Side-chain replacements in a minibinder against a Nocardioides ADP-ribosyltransferase

This site on the Nocardioides NAD(+)--protein-arginine ADP-ribosyltransferase poses a mixed chemical problem: a binder must cover nonpolar strand residues and proline-rich loops while accommodating the charges and exposed backbone among them. The binder here is a helical design of 72 residues. All structures and outcomes come from computational prediction, with nothing measured in a laboratory.

Target sequence: MTQTPDLETLLSTLEQLPPHEGLVFRGCEARSHERWPGRAHVSDRLLSGSRDPRVATDNFTTEAVYAILSRTGRSIEQFSAAREEREVVFLPGTVFTLVTRVRVKDLGVTIVEEFDPGDPSTVEPGVEPEAVDFAALQEEIGRAILEAALREPVPAPKAGKFAGDIA

Starting binder sequence: MSEADELLARMREAVGDDYEALTLIQKRIYRSFMRIHFYFEKNEPKMSPEQQEDGLAALREILDYFIRLVNQ

Predicted structure:
Amino acid sequence: MTQTPDLETLLSTLEQLPPHEGLVFRGCEARSHERWPGRAHVSDRLLSGSRDPRVATDNFTTEAVYAILSRTGRSIEQFSAAREEREVVFLPGTVFTLVTRVRVKDLGVTIVEEFDPGDPSTVEPGVEPEAVDFAALQEEIGRAILEAALREPVPAPKAGKFAGDIA
Amino acid sequence: MSEADELLARMREAVGDDYEALTLIQKRIYRSFMRIHFYFEKNEPKMSPEQQEDGLAALREILDYFIRLVNQ
Repeated sequence: MTQTPDLETLLSTLEQLPPHEGLVFRGCEARSHERWPGRAHVSDRLLSGSRDPRVATDNFTTEAVYAILSRTGRSIEQFSAAREEREVVFLPGTVFTLVTRVRVKDLGVTIVEEFDPGDPSTVEPGVEPEAVDFAALQEEIGRAILEAALREPVPAPKAGKFAGDIA
Repeated sequence: MSEADELLARMREAVGDDYEALTLIQKRIYRSFMRIHFYFEKNEPKMSPEQQEDGLAALREILDYFIRLVNQ
């Protein structure tokens, strides 16, 4: 197909890129996290975020932000013409669970965790049943946002690429 | 029969004999469901009540979404 001549090849290529285990940010409207249906959502599309809160929020002009604990998001930073965007792409089939909602100064923050158990038959590293210290995670998120807010604005990213509802 | 087993039965019924007819996206969502279910089946005795409820919520919500995608 000419529009997506080989979706399978695109997804397979993205799956070969390095996974990012860590924080990813995605801007949103203040009311977007209130629309989260239940506790989990599975994505049916490619979903972009940035490791840089300034990029994700268009220099904090969005009303709120998702802070995502990524396990399998694909870092495309090294392969992007706009490396400063520090882009991470989540593939269709990625499952996100709501952890909590907090406020960092005037910014609403919806904390989301990728739920990736991995393949239990092979006991893969990214799936260890290690408990997440959510208090430490929340502190890390707050620190990342506050430090980013003190830095120089980044050049404006293209029109909301890293913003919009997850669910 | 546990709720997780009931959800698995419903997912299998939703797919029927037509796995190969599923779109690539639907197959990926199906695989996500199956990986979570197998994890839950293997680890349920070690999971806290909150972890168990989070896992069940994920299975319910993925199944509901999958059924909507298949029936659209």

The binder meets the target through its second and third helices. Each step makes one replacement in the reference, meaning the best design so far, which is initially the starting sequence.

Step 1 makes I29L in helix 2, where the isoleucine rests against target V42 and D44. The predicted affinity of the variant falls far below that of the reference. No reliable binding arrangement emerges, so the new contacts are unknown. Since leucine keeps the size and hydrophobicity, the β-branched shape of isoleucine probably matters.

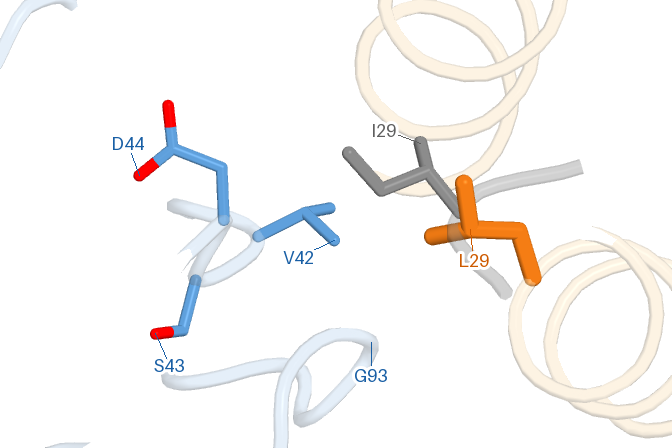
Binder I29L, with the old side chain in gray, the new one in orange, and target V42, S43, D44 and G93 in blue. Only one of the repeated predictions is pictured each time, with dashes for its possible hydrogen bonds; the discussion ignores those that don't recur across predictions.

Step 2 introduces Y39H in helix 2, at a tyrosine lying against target P117. In the prediction, this variant seems to bind about as strongly as the reference. Histidine keeps the proline contact, suggesting that a smaller ring can serve here. The tyrosine is retained.

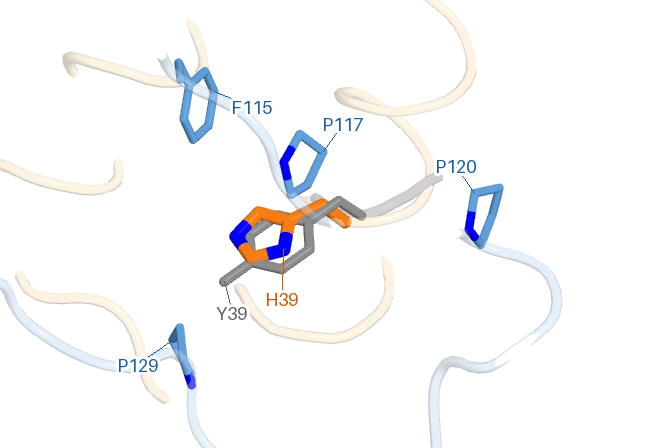
Binder Y39H with target F115, P117, P120 and P129.

Step 3, R28N, replaces a helix 2 arginine that forms a salt bridge with target E15, lies along L91 and P92, and hydrogen-bonds to the P92 backbone. The replacement is expected to make binding much weaker. The binder can no longer be placed with confidence. Short, neutral asparagine presumably cannot supply the combination of reach, charge and packing that arginine offers.

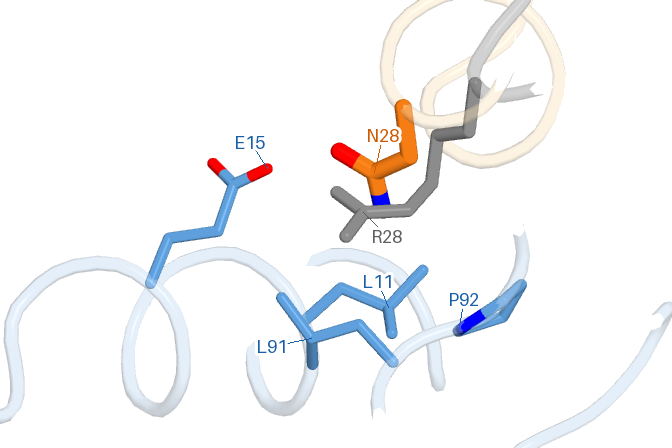
Binder R28N with target L11, E15, L91 and P92.

Step 4 makes A58I in helix 3, where the alanine touches target F115. The predicted affinity exceeds that of the reference, and A58I is carried forward. Isoleucine contacts target A40 and T97, while binder Y39 gains contact with target F115 and binder E61 with target R39. The larger nonpolar side chain likely fills space over the strands that a methyl group leaves open.

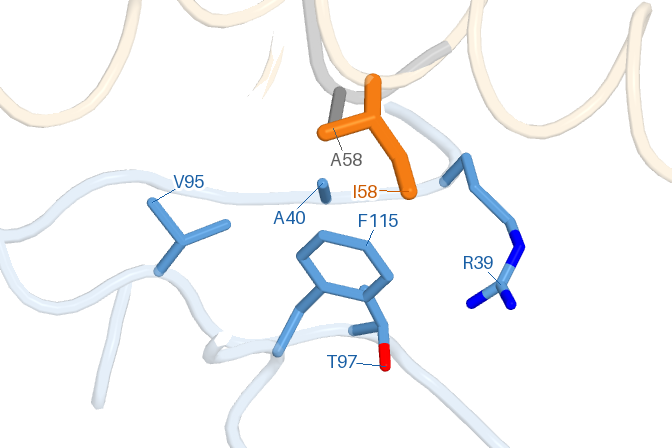
Binder A58I with target R39, A40, V95, T97 and F115.

Step 5 introduces N43R in helix 2, at an asparagine with no consistent target contact. The variant is predicted to bind more strongly than the reference, and the new reference carries both A58I and N43R. Arginine forms a salt bridge with target E128, lies against E128 and P129, and hydrogen-bonds to the V127 backbone. Binder Y39 and K42 also gain contact with target V123, although Y39 loses target P129. Length and positive charge probably let arginine engage an acidic loop segment beyond the reach of asparagine.

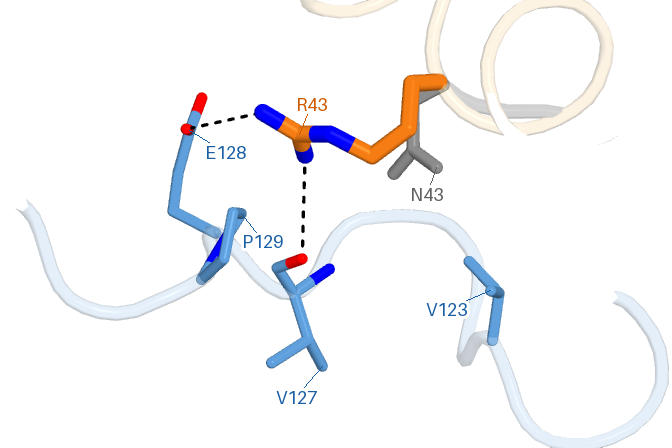
Binder N43R with target V123, V127, E128 and P129.

Step 6, I29Q, returns to the isoleucine seated on target V42 and D44. This replacement is expected to weaken binding greatly. Glutamine only grazes target V42, P92 and G93. Binder L24, I25 and I36 each lose a contact, despite gains along helix 3. A flexible polar amide seems a poor substitute for a compact hydrophobe, and together with I29L this points to a close fit around isoleucine.

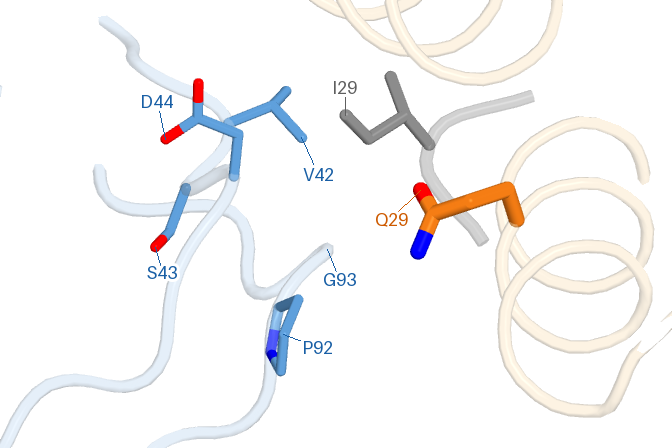
Binder I29Q with target V42, S43, D44, P92 and G93.

Step 7 makes D54G in helix 3, removing an aspartate that touches target R39 and forms a salt bridge with it. The computed affinity roughly equals that of the reference, which stays unchanged. Glycine makes no lasting contact with the target. The ion pair therefore appears to contribute little, as is common when water competes for the charges.

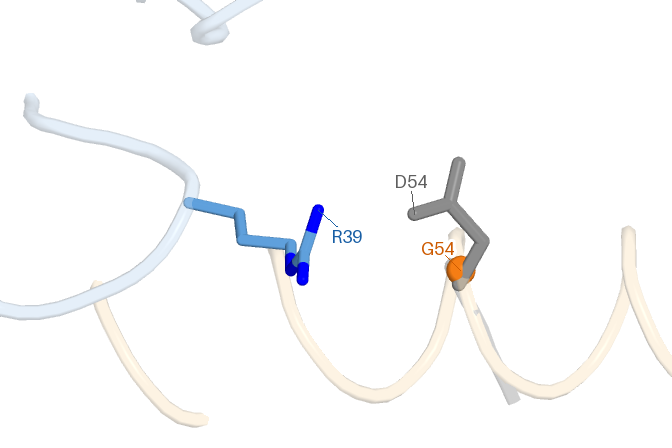
Binder D54G with target R39.

Step 8 introduces K46R in helix 2, where the lysine leans on target G126. As modelled, the variant binds about as strongly as the reference, and it is not adopted. Arginine touches the same glycine, and its guanidinium group apparently finds no additional partner.

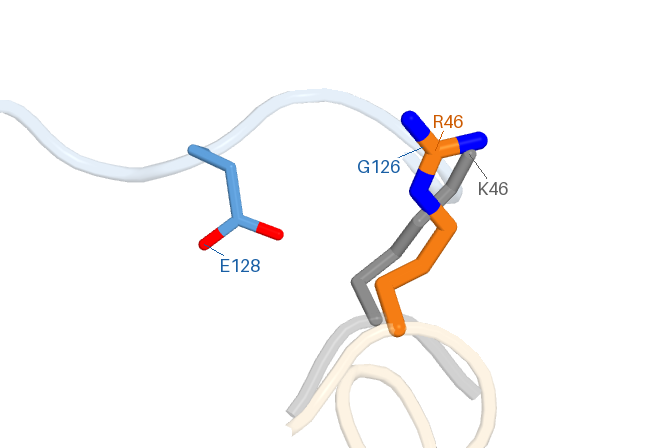
Binder K46R with target G126 and E128.

Step 9, K42R, alters a helix 2 lysine that contacts target P120 and V123 and hydrogen-bonds to the P120 backbone. The replacement is expected to make little difference to binding, so lysine stays. Arginine hydrogen-bonds to the backbone of target P120 and V123, touches V123 and P125, and forms a main-chain hydrogen bond with G126. The added bonds may merely offset the cost of ordering and desolvating a loop.

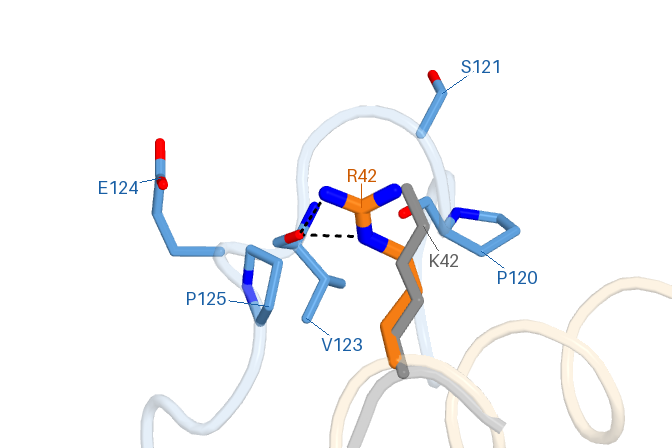
Binder K42R with target P120, S121, V123, E124 and P125.

Step 10 makes I36F in helix 2, where the isoleucine sits among target V95, F115 and P117. The predicted affinity trails that of the reference by a wide margin. Phenylalanine keeps only the F115 contact. Binder Y39, F40 and K42 lose contact with target V123, F115 and P120, respectively, although binder R35 gains a salt bridge to target D116. The ring is probably too bulky for this patch and displaces neighboring parts of the helix.

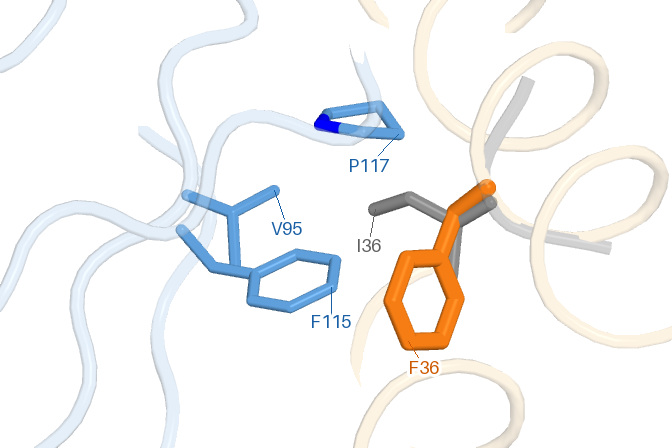
Binder I36F with target V95, F115 and P117.

Step 11 introduces F38A in helix 2, removing a ring that rests on target P120. The variant seems, by prediction, to bind about as well as the reference and is not carried forward. Alanine still reaches the proline, which suggests that most of the ring is dispensable for this contact.

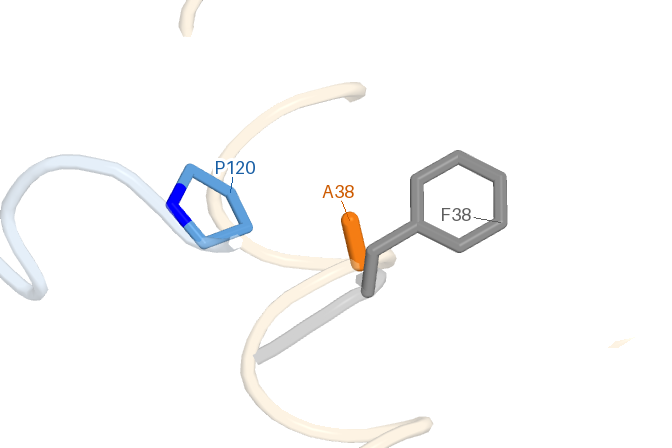
Binder F38A with target P120.

Step 12, D64R, reverses the charge of a helix 3 residue that has no regular partner on the target. Binding is expected to be essentially unchanged, and the reference stands. Arginine just brushes target P37, while binder E61 loses its packing against target R39 and its hydrogen bonds to the R39 and A40 backbone. Position 64 appears peripheral, and those E61 interactions may not be essential.

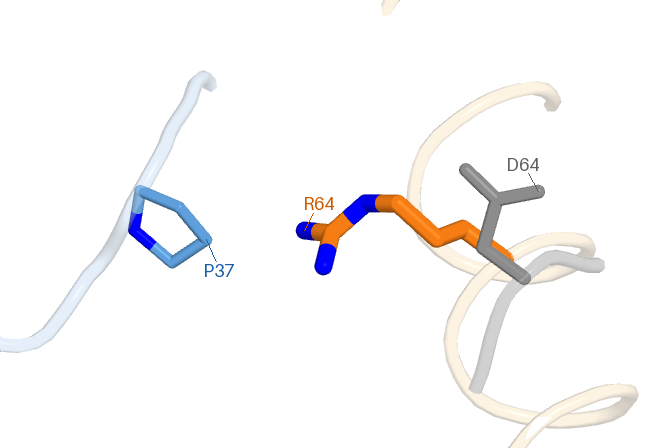
Binder D64R with target P37.

Step 13 makes S32H in helix 2, where the serine hydrogen-bonds to the backbone of target G93. The computed affinity lies far below that of the reference. Histidine preserves the hydrogen bond, but contacts with the target helix rearrange: binder L24 and I25 both leave target L7 and gain backbone hydrogen bonds to E8. A ring at this close approach likely forces the binder to shift, so the small size of serine may matter as much as its hydroxyl.

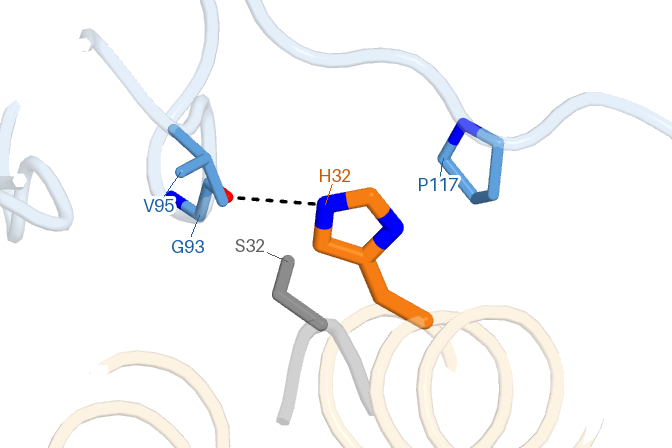
Binder S32H with target G93, V95 and P117.

Step 14 introduces K46Q, neutralizing the lysine beside target G126. The variant is predicted to bind about as strongly as the reference, which is kept. Glutamine maintains the glycine contact. Because lysine, arginine and glutamine behave alike, positive charge seems unnecessary here.

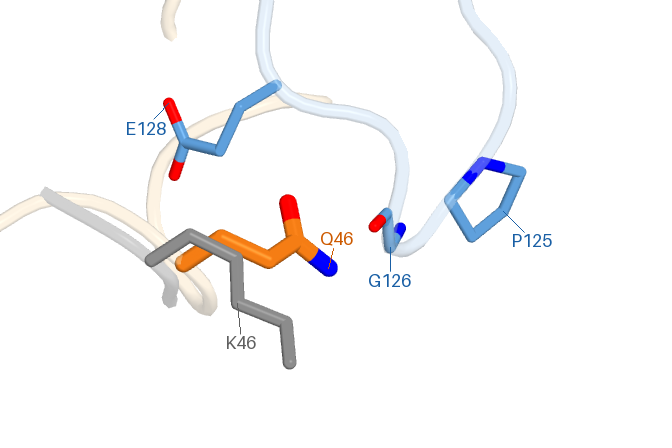
Binder K46Q with target P125, G126 and E128.

Step 15, I36T, puts a smaller, more polar residue in place of the isoleucine that contacts target V95, F115 and P117. The replacement is expected to leave binding about the same, and isoleucine remains. Threonine touches only F115, while binder K42, R43 and E61 gain contacts with target G126, V123 and A40, respectively. Phenylalanine loses the same V95 and P117 contacts, so its penalty more plausibly comes from bulk than from those losses.

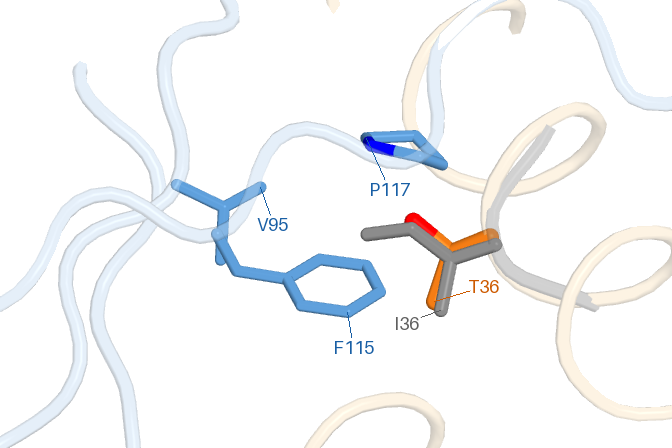
Binder I36T with target V95, F115 and P117.

Step 16 makes D54E, lengthening the helix 3 acid paired with target R39. The predicted affinity is close to that of the reference, and the aspartate is kept. Glutamate holds no persistent target contact. Binder A57 and E61 also lose target R39, while E61 gains target P37 and A40 and binder R35 pairs with target D116. As with D54G, the salt bridge to R39 appears dispensable.

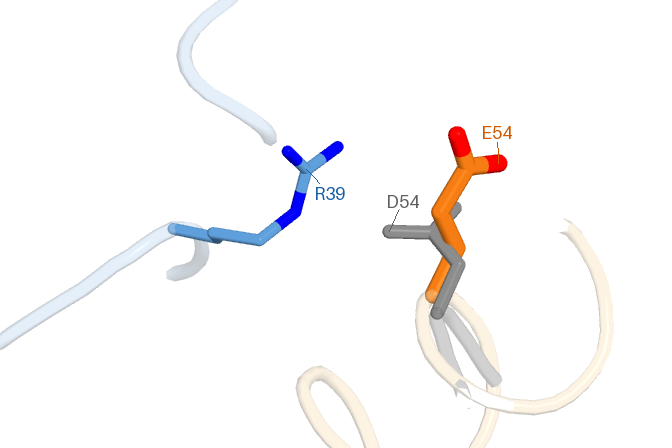
Binder D54E with target R39.

The best design overall carries A58I and N43R. It is predicted to bind far better than the starting design, and its interface is modelled with confidence.

Final binder sequence: MSEADELLARMREAVGDDYEALTLIQKRIYRSFMRIHFYFEKREPKMSPEQQEDGLAILREILDYFIRLVNQ

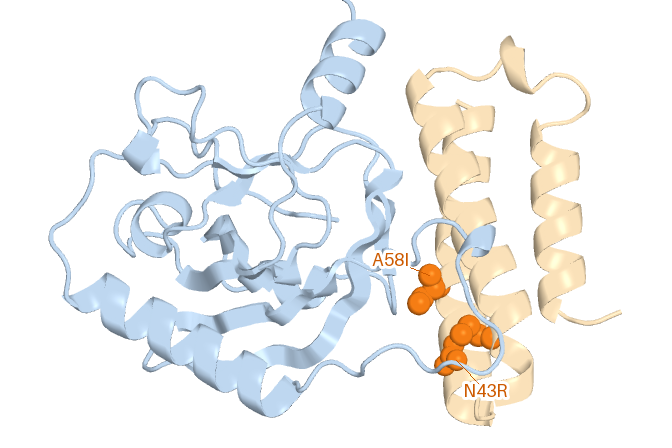
The whole final complex, with the target in pale blue, the binder in pale orange, and the A58I and N43R side chains as orange spheres.

The predictions favor a binder that preserves a closely fitted stretch of helix 2. This means a long cationic arginine at position 28 for target E15 and P92, isoleucine at 29 against target V42 and D44, a small serine at 32 beside target G93, and a compact β-branched residue at 36, either isoleucine or threonine, against target F115. They also favor extending the interface with a larger aliphatic residue, isoleucine, at 58 over target A40 and T97, and with arginine at 43 reaching target E128 and the adjacent backbone.

Binder positions 38, 39, 42, 46, 54 and 64 tolerate the replacements tried without clear benefit, even when hydrogen bonds or salt bridges come and go. The changes the predictions disfavor are a short neutral residue at 28, altered branching or a polar amide at 29, and bulky rings at 32 or 36.